Student: The target is mitochondrial GTP:AMP phosphotransferase from leotiomyceta: MIIVGAPGVGKGTHTERLLNRYPQLSSVSSGDLLRENVRKKTRIGKEAEALMNRGELVPDNVILRLIRNALHPDTSFILDGFPRNAQQAAQLDKLIPINLAIHVHTPFEIIMDRITNRWVHPPSGRTYNTTFNPPKVEGKDDATGEKLVQRDDDKPEVWKARLSQFEESAKPLLQHYEKMGVLWRVEGNSSDEISPKIFEEFDKKFGK

The starting nanobody, numbered sequentially along its chain, is: EVQLVESGGGLVQAGGSLRLSCVASGIDISDNDLAWYRQPPGNERDWVATILGSKPYYADSVKGRFTVSRDNAKNTLYLQMNSLEPEDTATYYCWDQPHDIWGQGTLVTVSS

Tutor: Nothing here is measured in a lab; every structure and every outcome is a computer prediction.

Student: The first trial edits the binder's CDR2 with L52A and Y57H. L52 rests against target V120 and P122, and Y57 against P122 and V149. Would it bind better or worse?

Tutor: Far worse, by prediction, so the start remains the baseline. No reliable placement emerges. Both edits shrink side chains covering a nonpolar patch, which may explain it, but their effects can't be separated.

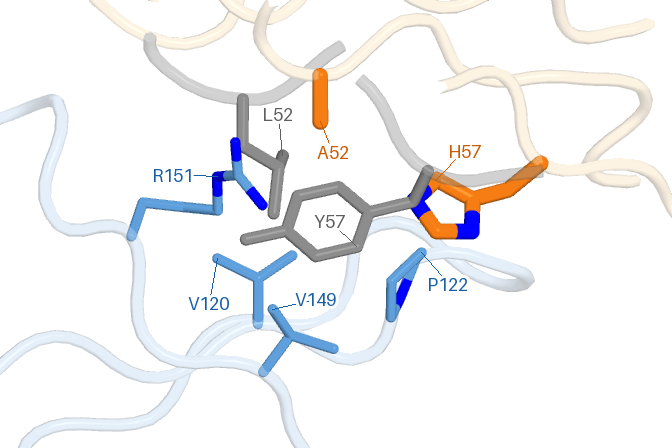
L52A and Y57H near target V120, P122, V149 and R151, with old side chains gray, new ones orange and target residues blue. The close-ups each come from a single predicted structure, whose polar contacts are dashed; the discussion ignores those that don't recur across predictions.

Student: Next come G26D and Y57I. G26, in CDR1, grazes target L57 and R84, while Y57 covers P122 and V149. Does this variant bind more tightly than the baseline?

Tutor: No, predicted binding is much weaker, and its position is uncertain. Isoleucine is nonpolar but may not replace a broad ring against proline; the added charge could also matter.

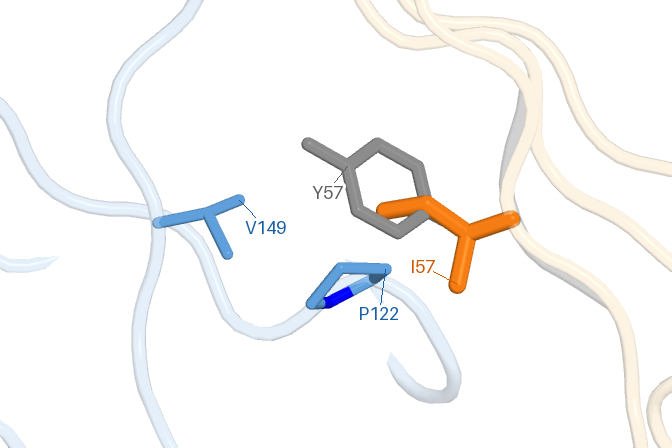
Y57I, overlaid on the earlier pose, with target P122 and V149.

Student: G53, in CDR2, lightly touches target R151, D152 and D153. If G53R went in with Y57Q, replacing that same ring, would the complex be more or less stable?

Tutor: Much less stable, the prediction says, with no dependable arrangement. Arginine could be crowded or repelled by target R151, or losing the tyrosine could be enough.

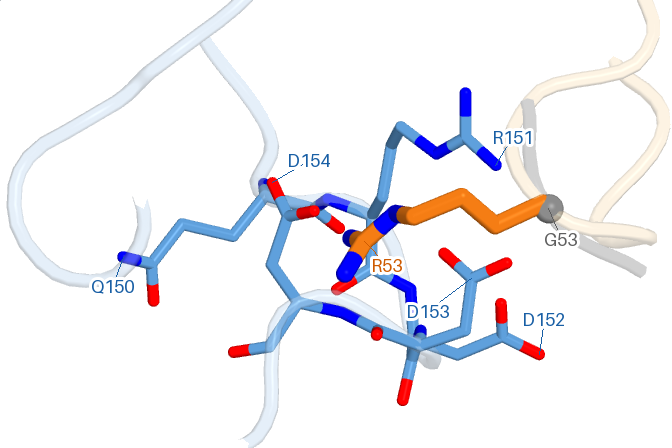
G53R, overlaid on the earlier pose, with target Q150 through D154.

Student: S54, in CDR2, hydrogen-bonds to target D152 through both backbone and side chain. Is S54R, together with Y57N at the P122 patch, a gain in affinity?

Tutor: No, expected affinity drops sharply, and the binder has no convincing placement. Arginine might suit an aspartate, but any benefit is hidden in a variant that also loses Y57.

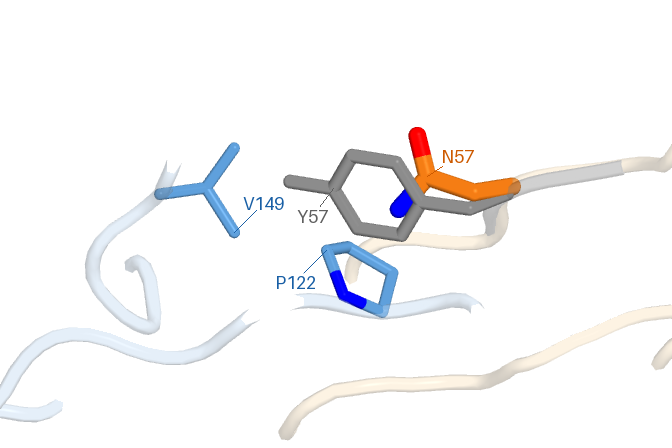
Y57N, overlaid on the earlier pose, with target P122 and V149.

Student: Suppose I can only afford variants that improve binding. D33, in CDR1, forms a salt bridge with target R151. Does D33K qualify?

Tutor: It doesn't; predicted binding falls steeply, and the baseline stays. The complex is too uncertain to read, but reversing the charge probably turns attraction to R151 into repulsion.

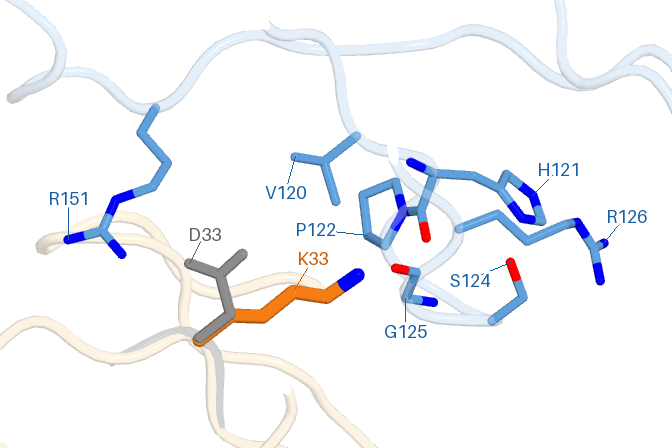
D33K, overlaid on the earlier pose, with target V120, P122, R151 and neighbors.

Student: In CDR1, G26 grazes target L57 and R84, and N32 grazes R151. Better or worse after G26S and N32L?

Tutor: Better, as modelled, and both enter the baseline. S26 has no consistent contact, and L32 only brushes R151. The binder repositions, however: its framework Q3 hydrogen-bonds to the target's V58 backbone, and its V5 and V23 meet target G55 and L57. Some contacts go, including binder D31's backbone bond to R151. The gain may be indirect, and neither edit can claim it alone.

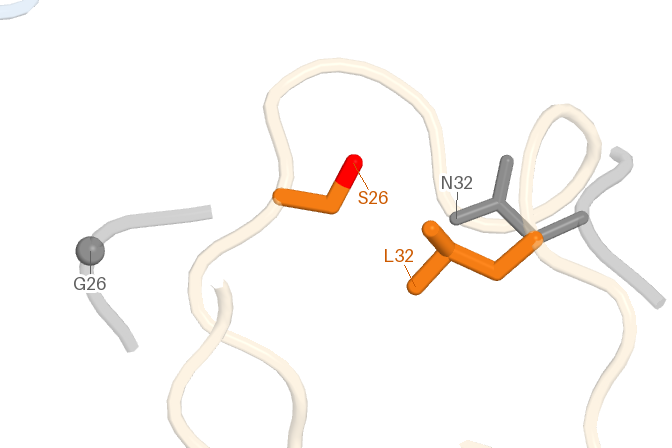
G26S and N32L, with the earlier binder overlaid on the variant's pose and no target residue near enough to draw.

Student: I27, also in CDR1, just reaches target S169. Does I27N bind more tightly than the baseline?

Tutor: Yes, it is predicted to, so it is carried forward. N27 makes no lasting target contact, and the contacts don't explain the gain. Perhaps a polar residue suits this loop position.

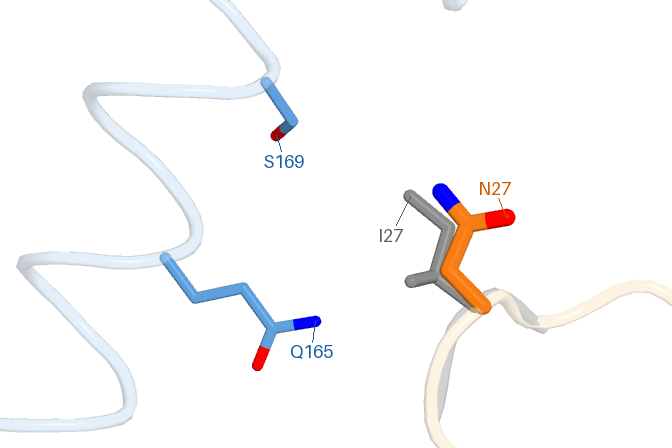
I27N with target Q165 and S169.

Student: With Y57K alone, replacing the ring on target P122 and V149, is the complex more or less stable?

Tutor: Far less stable in the prediction, with no trustworthy placement. This isolates position 57. Every replacement so far has accompanied a large loss, suggesting that the patch favors tyrosine's broad aromatic face.

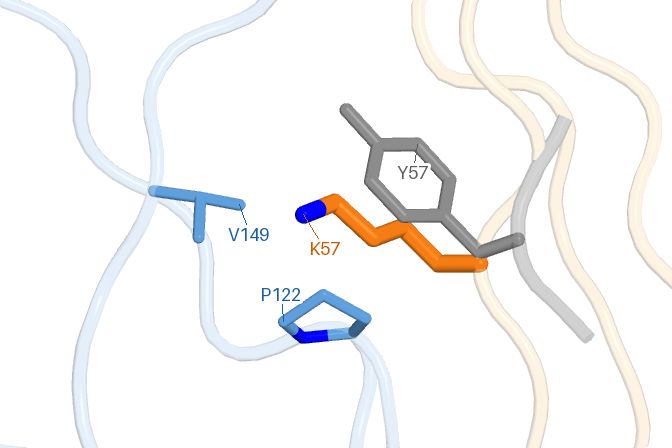
Y57K with target P122 and V149.

Student: D33 lies against target R151 and pairs with its charge. Is D33L an affinity gain?

Tutor: No, computed affinity is greatly reduced. L33 only skims target T127 and R151, and the salt bridge is gone. Binder L52 now touches R151, apparently without compensating. Since both lysine and leucine lose heavily, the negative charge itself probably matters.

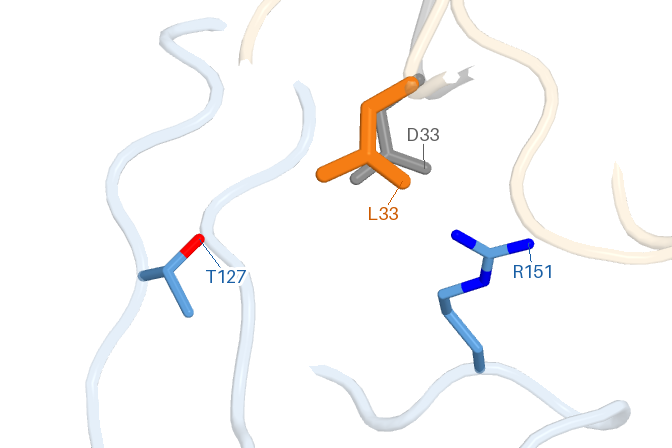
D33L with target T127 and R151.

Student: L32 brushes target R151, and P56, in CDR2, has no regular contact. Would L32D with P56G earn a place in my budget?

Tutor: It wouldn't; predicted binding goes down. The new aspartate still only brushes R151, forming no salt bridge, and G56 stays out of contact. Binder E1 trades target S29 and G31 for D80. Glycine may loosen CDR2, but the contacts give no clear cause.

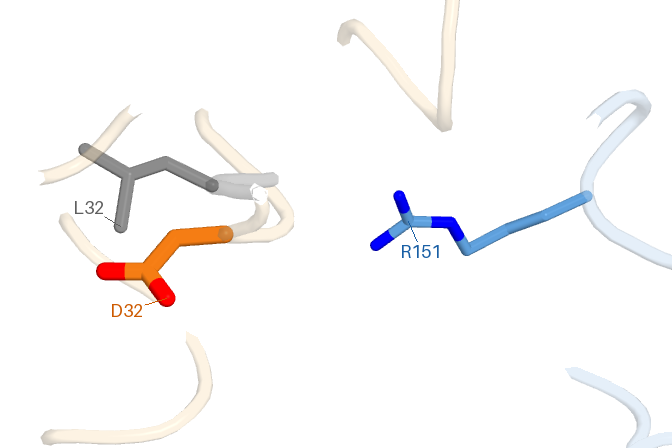
L32D with target R151.

Student: What about L32R with S54A, changing the residue grazing target R151 and the serine bonded to D152? Better or worse?

Tutor: Worse, according to the prediction. R32 stays marginal, and A54 loses both hydrogen bonds, only skimming D152. That loss is a plausible cause, though a positive charge near R151 may contribute.

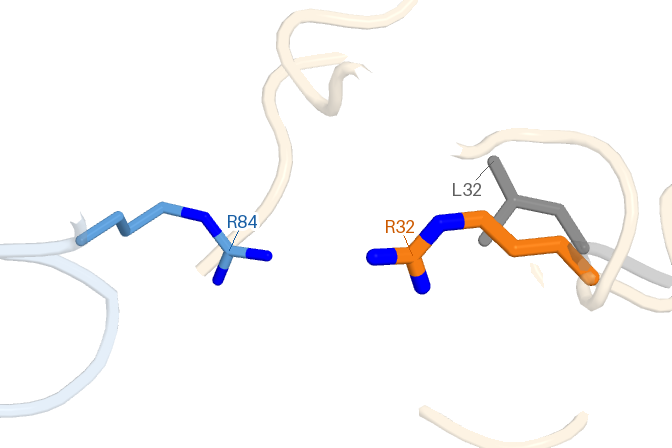
L32R with target R84.

Student: D31, in CDR1, lies against target R162 in a salt bridge. T50, in CDR2, touches P122 and hydrogen-bonds to its backbone. Does D31W with T50W bind more tightly?

Tutor: No, modelled binding is weaker. W31 contacts target P7 and R162 without the salt bridge. W50 gives up P122 for G125, and in CDR3, W95 loses target S124 and Q97 its bond to P122. Bulk at 50 may disturb this area, but either edit could be responsible.

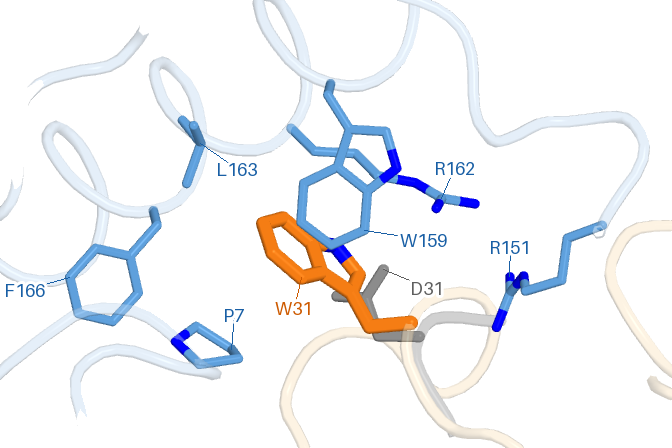
D31W with target P7, R151, W159, R162, L163 and F166.

Student: Take L32D with S54D, again at the light R151 contact and the hydrogen bonds to target D152. More or less stable?

Tutor: Much less stable, computationally. The binder moves, and neither new aspartate holds a target contact. This loss exceeds that of L32D with P56G, so I suspect repulsion between D54 and target D152.

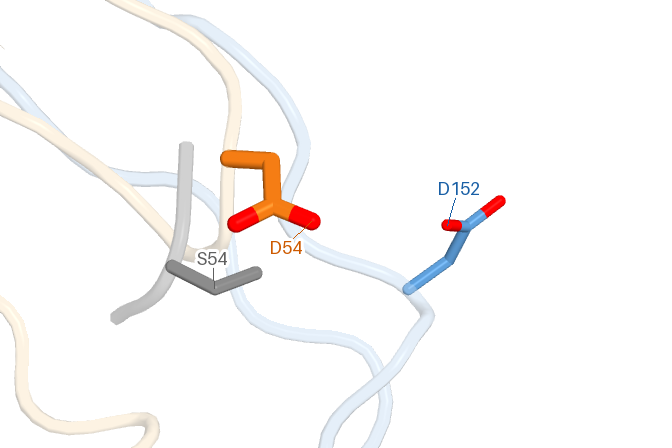
S54D with target D152.

Student: L32 grazes target R151, while T50 both touches and hydrogen-bonds to P122. Do L32F and T50N raise affinity?

Tutor: No, they are predicted to lower it, leaving the baseline unchanged. F32 has no consistent contact. N50 keeps the backbone bond but not the snug fit against P122, and CDR1 loses contacts with target R151 and R162. Threonine's methyl may help, though phenylalanine could equally be unsettling CDR1.

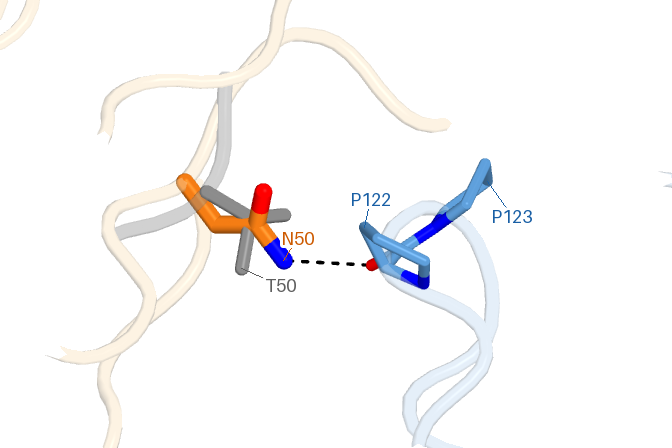
T50N with target P122 and P123.

Student: D31 pairs with target R162, and P98, in CDR3, has no lasting contact. Does D31Y with P98N qualify for my budget?

Tutor: It qualifies; predicted binding goes up, and both edits are kept. Y31 lies against target P7, W159 and R162, and the backbones of Y31 and binder L32 hydrogen-bond to R151. N98 only grazes target R118. The ring's wider contact may outweigh the lost salt bridge, but tryptophan here accompanied a loss, and neither was tried alone.

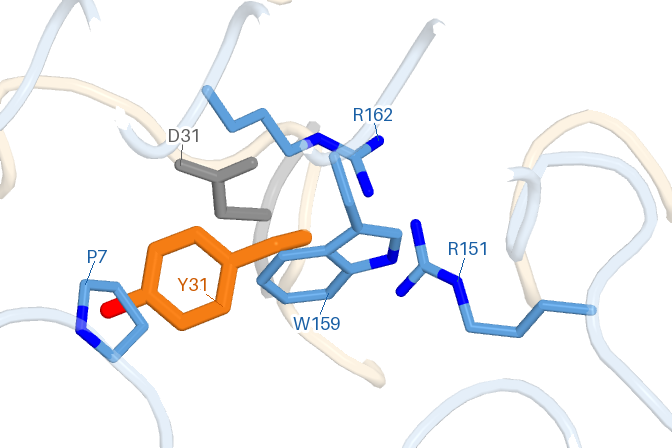
D31Y with target P7, R151, W159 and R162.

Student: Which design is best overall?

Tutor: That last variant, carrying G26S, I27N, D31Y, N32L and P98N. It is predicted to bind far better than the start, with moderate confidence in the interface. Its sequence is: EVQLVESGGGLVQAGGSLRLSCVASSNDISYLDLAWYRQPPGNERDWVATILGSKPYYADSVKGRFTVSRDNAKNTLYLQMNSLEPEDTATYYCWDQNHDIWGQGTLVTVSS

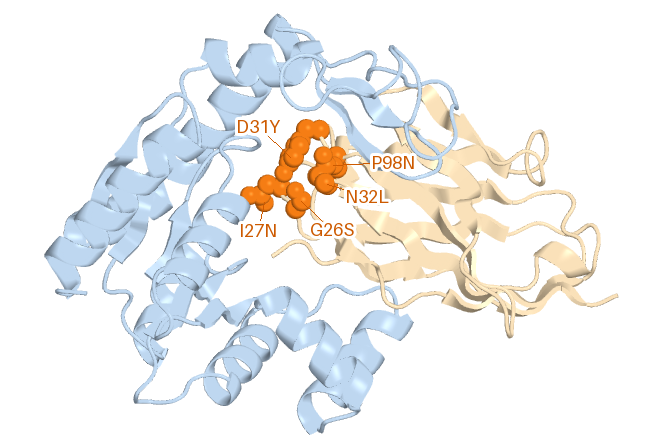
The final complex, with the target pale blue, the binder pale orange and side chains differing from the start as orange spheres.

Student: So what does this target want from a binder?

Tutor: The predictions most clearly favor tyrosine at binder position 57, over target P122 and V149, and aspartate at 33, facing R151. With less certainty, since they changed only in pairs, they favor leucine at 52, threonine at 50 beside P122, a small hydrogen-bonding serine at 54 for D152, and tyrosine at 31 against P7, W159 and R162. Asparagine at 27 and the S26 and L32 pair seem to help indirectly. Framework Q3, V5 and V23 also meet the target around L57, though they go untested. Avoid replacing binder Y57 or removing D33's charge, and be wary of acid at 54, bulk at 50 and charge at 32.